Biochemist: How does a binder grip a surface where greasy side chains lie among charged ones, burying the first without stranding the second? Our target is thioredoxin from Pseudobdellovibrionaceae, and the binder is a nanobody, with each chain numbered sequentially.

Target: MEILTIETFKEKVFDFTEHKEWVFKGQKPAIIDFYADWCGPCHQLNPILQDTEEIFKDRVNFYKVNTEESPELSALFEVQSIPALLFIPLGEEPAMSAGVIPRDKLEQAIKEIFKLI

Starting nanobody: QVKLEESGGGLVQAGGSLRLSCAASERLNVFYTWAWFRQAPGAEREFVAVIAGLLGGTYYADSVKGRFTISRDNAKVTVYLQMNNLKREDTAVYFCAVRRGIRARLDESEYQYWGQGTQVTVSS

Co-folded model of the target and the binder:
């Protein structure tokens, strides 16, 4: 699962220096996990995300943002508690979910938000 | 449930200024977008100004561009509409509106939360 920097975020997700509004650059729906190494609940979420990525990797891009290494990205979305998941559909607006989510609820959210089977 | 309350309306002479405020019942993060609409007597409600949730991009109706400024406080509980060089055609009820979404939208059907409106009357 790729860890985004500010530069790779601008290339793959959204170049906030070129636009004053959300313009998604990706070709597939994406999920971004905002985490920190000190965050215990973030470690609980990791295996759930890894299993989910295996199921959806050809239809959904999975990314991580280390909130300590890239505080500008967490500030952009006003991430106030971690873990947080940013769901980015194609053609629709992103949505944020806070906290650890069970595997079955994460799979359901992916199918509903991204309109997948 | 987001609740919105407008204030700052009133009677003003042409060429004058007013500042409208809209207070939300809770802080609205960057996933909410704020707008002002207005409705003159006998007319349909029309878009005035919008400030996008993410990065705060602003857009204005052509009729108010250069005269009106939308802004949002740092706490994201209040949005303002600074109205300068007011004209008689600016007379209307002004409505604050909020949508769930990070992008600016000009169509009122995109907005889920509305205030009661505040009257602005511009005398000649």
């Amino acid at each position: 699962m790729e860890i985004l920097t500010i530069e790779t975020f601008k290339e793959k997700v959204f170049d906030f220096t070129e636009h004053k509004e959300w313009v998604f650059k990706g070709q597939k729906p994406a999920i971004i996990d905002f985490y920190a190494d000190w965050c215990g609940p973030c470690h609980q979420l990791n295996p759930i995300l890894q299993d989910t990525e295996e199921i959806f990797k050809d239809r959904v891009n999975f990314y991580k943002v280390n909130t300590e290494e890239s505080p500008e990205l967490s500030a952009l979305f006003e991430v106030q508690s971690i873990p947080a998941l940013l769901f980015i559909p194609l053609g629709e607006e992103p949505a944020m979910s806070a906290g650890v989510i069970p595997r079955d609820k994460l799979e359901q959210a992916i199918k509903e938000i991204f309109k997948l089977i | 449930q987001v609740k919105l309350e407008e204030s700052g309306g009133g009677l003003v002479q042409a060429g004058g200024s007013l500042r409208l405020s809209c207070a939300a019942s809770e802080r609205l993060n960057v996933f909410y977008t704020w707008a002002w609409f207005r409705q003159a007597p006998g007319a349909e409600r029309e878009f005035v100004a919008v400030i996008a949730g993410l990065l705060g991009g602003t857009y204005y109706a052509d009729s108010v561009k250069g005269r009106f400024t939308i802004s949002r406080d740092n706490a994201k509980v209040t949005v303002y509409l600074q109205m300068n060089n007011l004209k008689r055609e600016d007379t209307a009820v002004y409505f604050c509106a909020v949508r769930r979404g990070i992008r600016a939208r000009l169509d009122e059907s995109e907005y889920q939360y509305w205030g009661q409106g505040t009257q602005v009357t511009v005398s000649s």

Structural biologist: Bear in mind that every structure and outcome here is computed, not measured. Each mutation is made in the nanobody and judged against the best design so far.

Biochemist: The first round is G101→A in CDR3, where glycine only grazes target E93. Does it damage the interface?

Structural biologist: Yes, predicted binding suffers badly, and no reliable pose emerges. That faint contact cannot explain it; perhaps the loop needs glycine's backbone freedom.

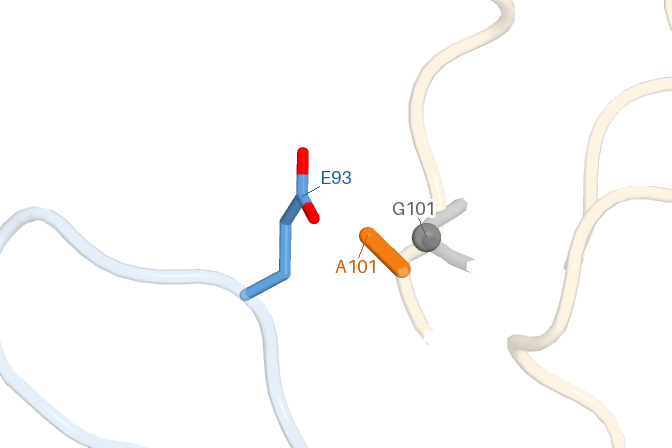
G101→A near target E93, with the old residue gray, the new one orange and target residues blue. These views use one predicted model apiece and draw its polar contacts as dashes; some don't hold up in repeat predictions, and the text doesn't count them.

Biochemist: R27 in CDR1 forms a salt bridge with target E78. Is complex formation favoured by R27→V?

Structural biologist: Strongly disfavoured, in the prediction. The nanobody has no convincing placement, possibly because valine cannot pair with the carboxylate.

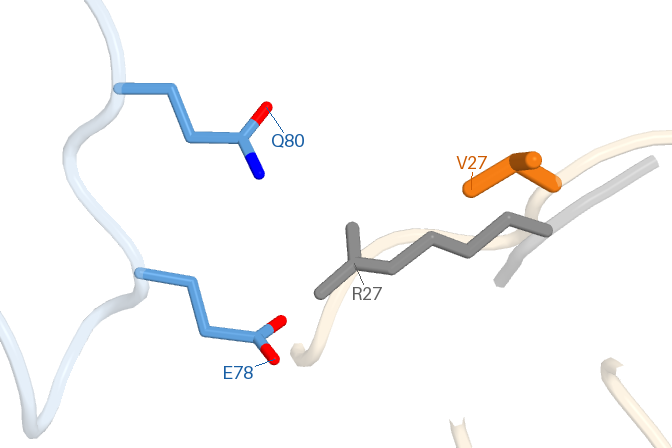
R27→V overlaid on the earlier pose, with target E78 and Q80.

Biochemist: L55 in CDR2 rests against target F14, F16, K20 and L76. Does L55→G help or hurt?

Structural biologist: It hurts predicted binding severely, leaving the pose uncertain. Removing the side chain probably uncovers a largely hydrophobic patch.

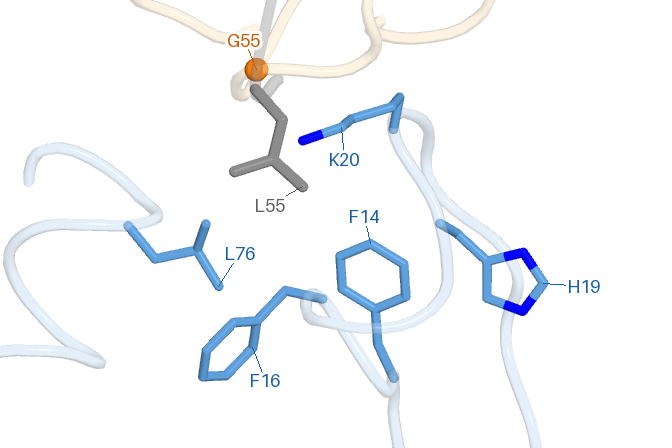
L55→G overlaid on the earlier pose, with target F14, F16, K20 and L76.

Biochemist: R100 in CDR3 just brushes target E93. Is R100→K a gain, a loss or neutral?

Structural biologist: About neutral, as modelled, so arginine stays. Lysine brushes E93 too, suggesting either cation serves. Binder L54 loses contact with target W22, and binder R105 its salt bridge to E93, at little apparent cost.

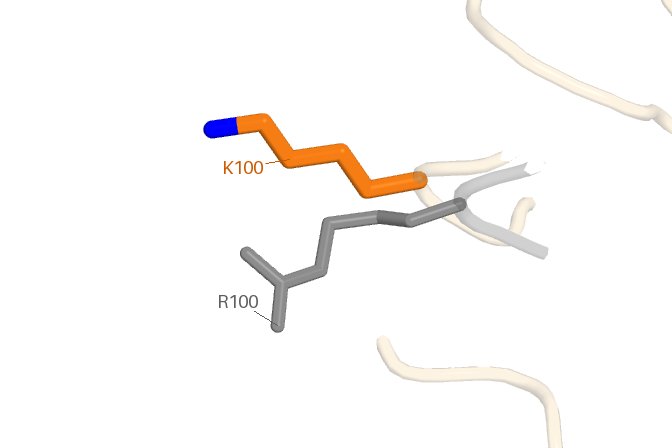
R100→K, with no target residue near enough to draw.

Biochemist: V30 in CDR1 lies against target F77 and E78, its backbone hydrogen-bonding to E78. What would V30→R do to engagement?

Structural biologist: Predicted engagement weakens. Arginine keeps that bond and the E78 packing, adding a salt bridge to E78 and hydrogen bonds to the target backbone at A75 and L76. But it leaves F77, and compact nonpolar packing may be worth more here.

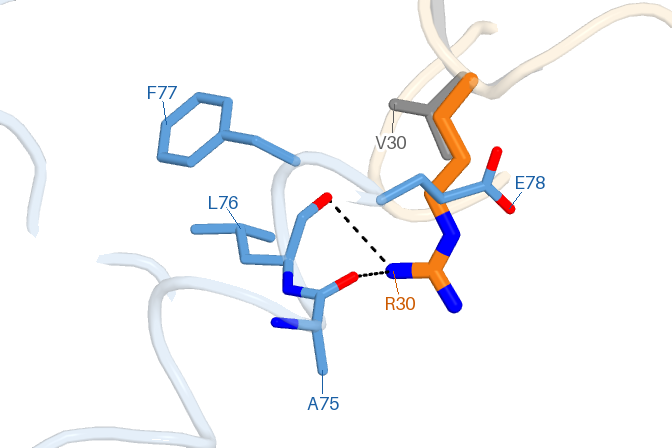
V30→R with target A75, L76, F77 and E78.

Biochemist: Next door, F31 nestles against target F77, L86 and M96. Does F31→D harm the interface?

Structural biologist: Yes, binding is expected to suffer greatly. No dependable pose remains, plausibly because burying a carboxylate among hydrophobic residues is costly.

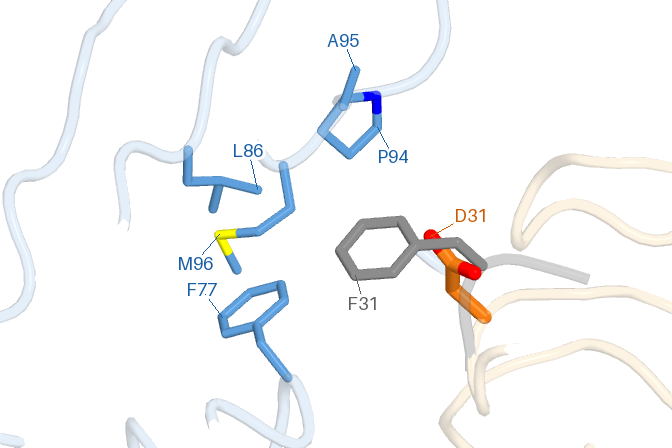
F31→D overlaid on the earlier pose, with target F77, L86 and M96.

Biochemist: Back to G101, at the fringe of target E93. Does G101→R favour the complex?

Structural biologist: The modelled complex is heavily disfavoured, with no clear arrangement. Any attraction to E93 apparently cannot make up for losing glycine.

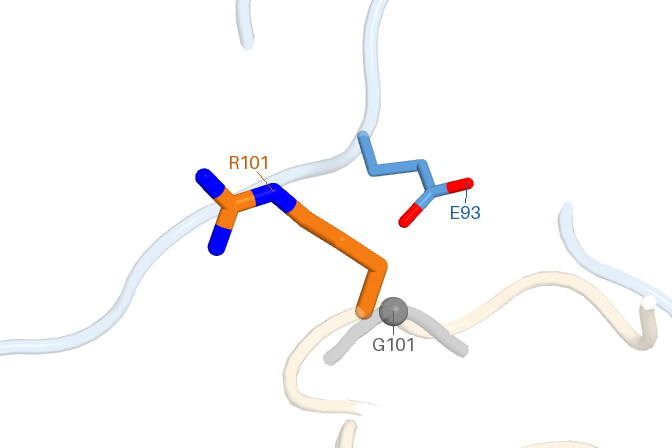
G101→R beside target E93.

Biochemist: A104 in CDR3 hydrogen-bonds through its backbone to target E21. How do you rate A104→S?

Structural biologist: It helps predicted binding and is carried forward. Serine keeps the backbone bond and adds a side-chain hydrogen bond to E21. Its hydroxyl probably secures the carboxylate while demanding little extra room.

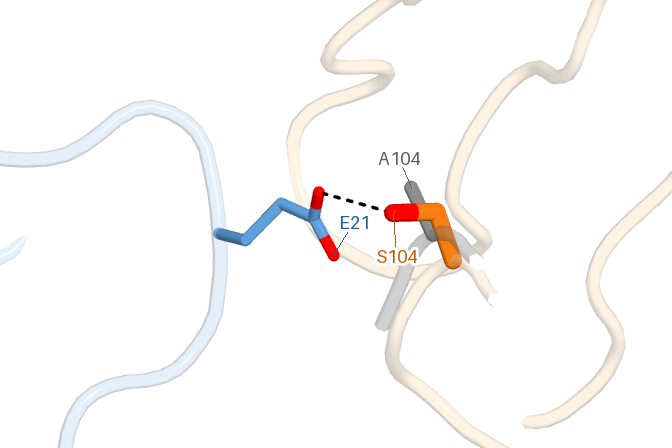
A104→S beside target E21.

Biochemist: With S104 in place, how would you label V30→W? Valine touches target F77 and E78, with that backbone bond to E78.

Structural biologist: A predicted loss. Tryptophan also reaches target L86 and M96 and hydrogen-bonds to the F77 backbone, but the E78 bond goes. Binder F31 loses target F77 and L86, and binder R103 loses target W22. The large ring seems to compete with its own neighbour.

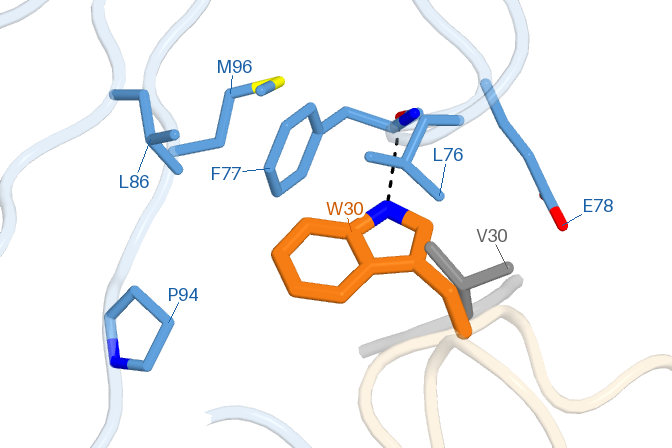
V30→W with target F77, E78, L86 and M96.

Biochemist: What do you expect from L55→Y, replacing the leucine against target F14, F16, K20 and L76?

Structural biologist: Much weaker computed engagement, with no trustworthy pose. Taken with glycine, this suggests a spot suited to a medium-sized aliphatic group, where tyrosine is too bulky or polar.

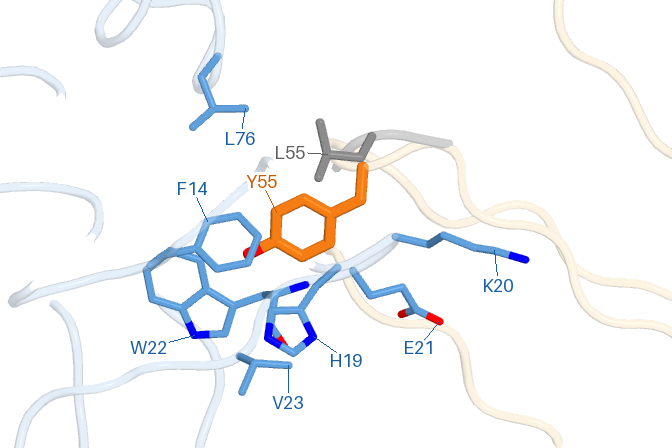
L55→Y overlaid on the earlier pose, with target F14, K20, W22 and L76.

Biochemist: Y59 in CDR2 leans on target E21 and hydrogen-bonds to it. Is Y59→E damaging?

Structural biologist: Yes, predicted binding falls sharply and the placement becomes uncertain. Glutamate presumably replaces a hydrogen-bond donor with a charge that repels E21.

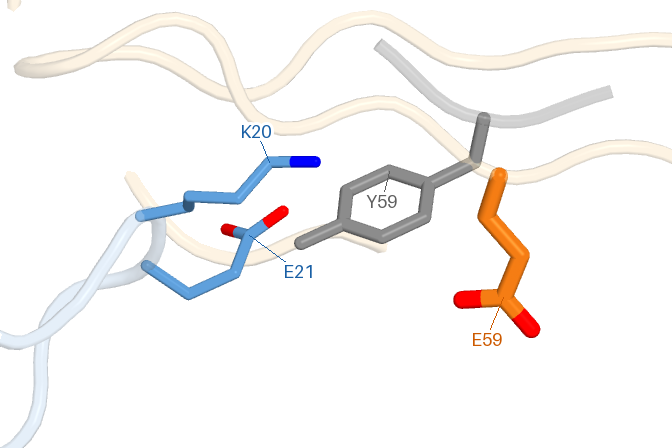
Y59→E with target K20 and E21.

Biochemist: Is association favoured or disfavoured by R27→L, at the arginine that pairs with target E78?

Structural biologist: Greatly disfavoured in the model, without a settled pose. Leucine fares like valine, so extra hydrophobic bulk seems no substitute for arginine's charge or reach.

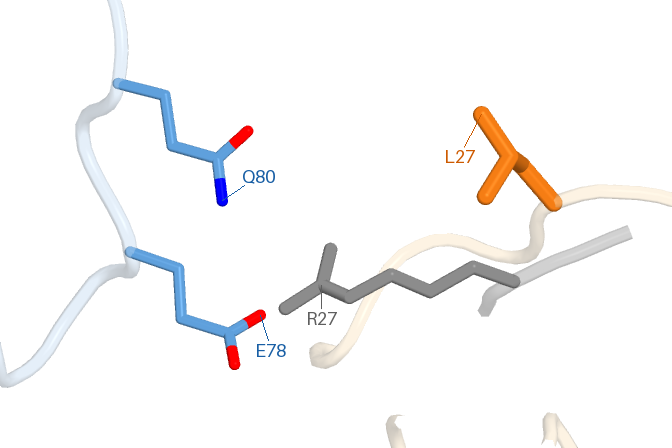
R27→L overlaid on the earlier pose, with target E78 and Q80.

Biochemist: R103 in CDR3 lies against target W22 and E93, with a backbone hydrogen bond to E93. Is R103→V helpful, harmful or neutral?

Structural biologist: Very harmful, by prediction, and no credible pose results. Short, branched valine probably cannot span both residues, and it removes a positive charge beside an acid.

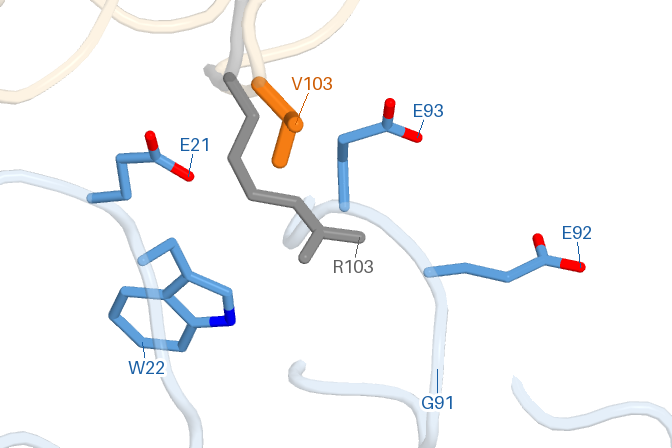
R103→V with target E21, W22 and E93.

Biochemist: Its neighbour I102 contacts target W22, E93 and P94, also bonding to E93 through its backbone. Gain or loss for I102→M?

Structural biologist: A computed gain, so M102 joins S104. Methionine keeps W22, P94 and the backbone bond, and trades packing against E93 for target F77. Its flexible, unbranched chain probably reaches further into the hydrophobic patch.

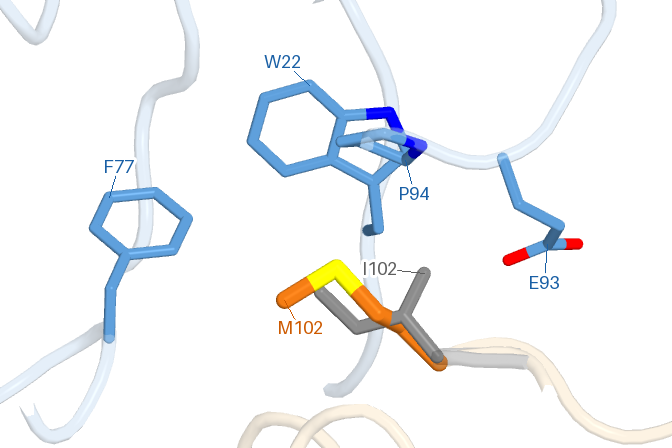
I102→M with target W22, F77, E93 and P94.

Biochemist: On that background, G101 still only skims target E93. What follows from G101→W?

Structural biologist: Far weaker predicted engagement, and no well-defined complex. Small, charged and aromatic replacements all fare badly, which points to a need for glycine's backbone geometry or tiny size.

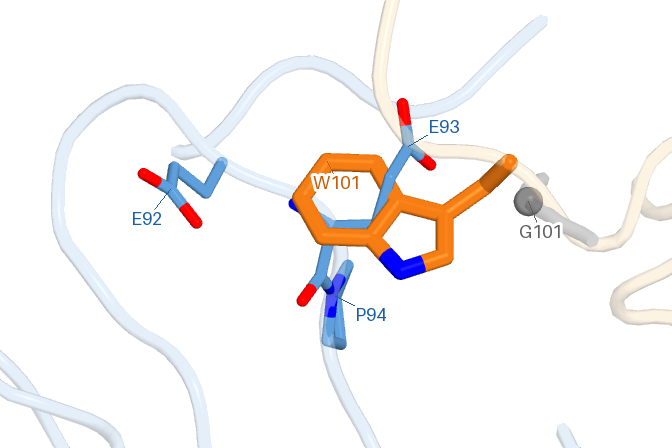
G101→W overlaid on the earlier pose, with target E92, E93 and P94.

Biochemist: R105 in CDR3 makes a salt bridge with target E93. Does R105→K damage the interface?

Structural biologist: No, it is predicted to benefit binding, and it is kept. Yet lysine makes no persistent target contact, and binder R103 loses its backbone bond to E93. The contacts do not explain this improvement.

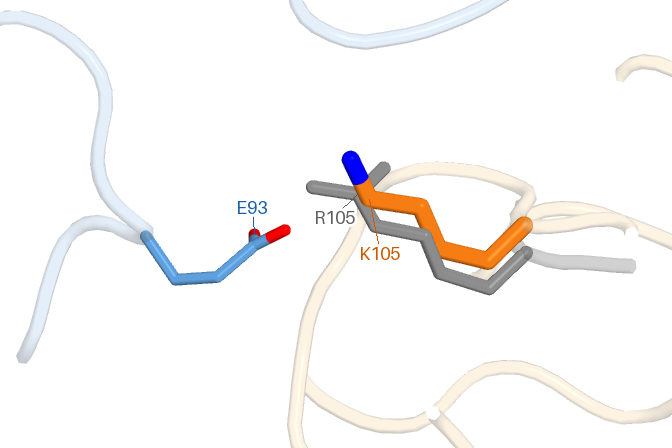
R105→K with target E93.

Biochemist: F31 now sits against target F77, L86, P94 and M96. Does F31→W favour complex formation?

Structural biologist: The prediction disfavours it. Tryptophan keeps those partners, adds target A95 and hydrogen-bonds to the F77 backbone. However, binder V30 loses its bond to target E78, binder L54 its contact with F77, and binder R103 a salt bridge to target E93. The larger ring may nudge the surrounding loops out of place.

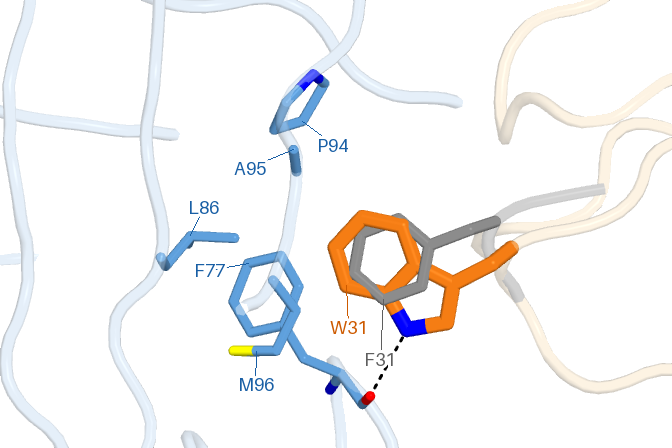
F31→W with target F77, L86, P94, A95 and M96.

Biochemist: G57 in CDR2 shares a backbone-to-backbone hydrogen bond with target K20. How would you class G57→A?

Structural biologist: It helps modelled binding and is retained. Alanine packs against K20 in place of that bond, while binder L55 loses target F16. The methyl group may give a snugger fit at this edge.

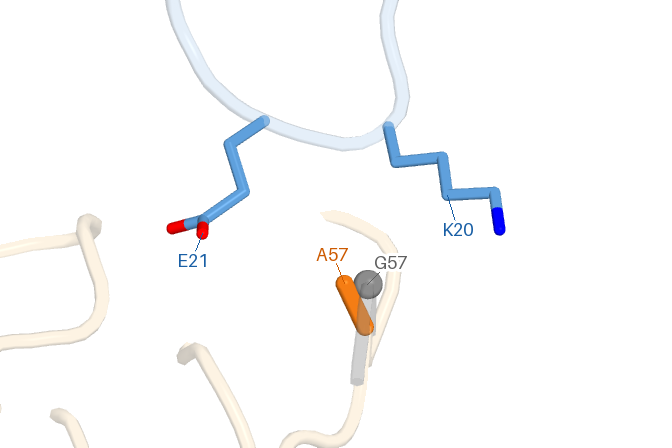
G57→A with target K20 and E21.

Biochemist: Which design comes out best overall?

Structural biologist: The one carrying G57→A/I102→M/A104→S/R105→K. It is predicted to be far better than the start, with a confidently modelled interface.

Its sequence: QVKLEESGGGLVQAGGSLRLSCAASERLNVFYTWAWFRQAPGAEREFVAVIAGLLGATYYADSVKGRFTISRDNAKVTVYLQMNNLKREDTAVYFCAVRRGMRSKLDESEYQYWGQGTQVTVSS

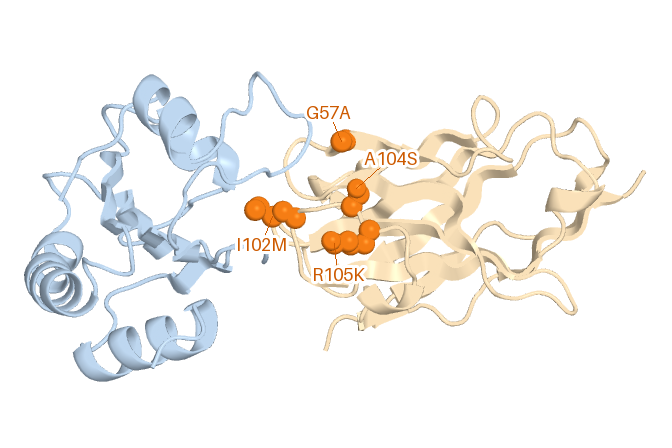
The whole final complex, with the target pale blue, the binder pale orange and side chains that differ from the start as orange spheres.

Biochemist: So what does this target want from a binder?

Structural biologist: The predictions favour closely fitted hydrophobic side chains. Binder V30, F31 and a flexible M102 gather around target F77, with F31 extending to L86, P94 and M96. Binder L54 and L55 cover target F14 and L76, and a small A57 meets target K20.

For the target's acids, they favour donors and cations: binder Y59 and S104 at E21, and binder R99 and R103 at E93. They also prefer glycine at binder position 101, lysine at 105, and arginine over valine or leucine at 27, although none of these makes a steady contact in the final model.

They argue against acids at binder positions 31 and 59, against valine at 103, against stripping the side chain from 55, and against enlarging 30, 31 or 55. At 30 and 31, bigger residues make new contacts yet fare worse, so weigh each new contact against those it displaces.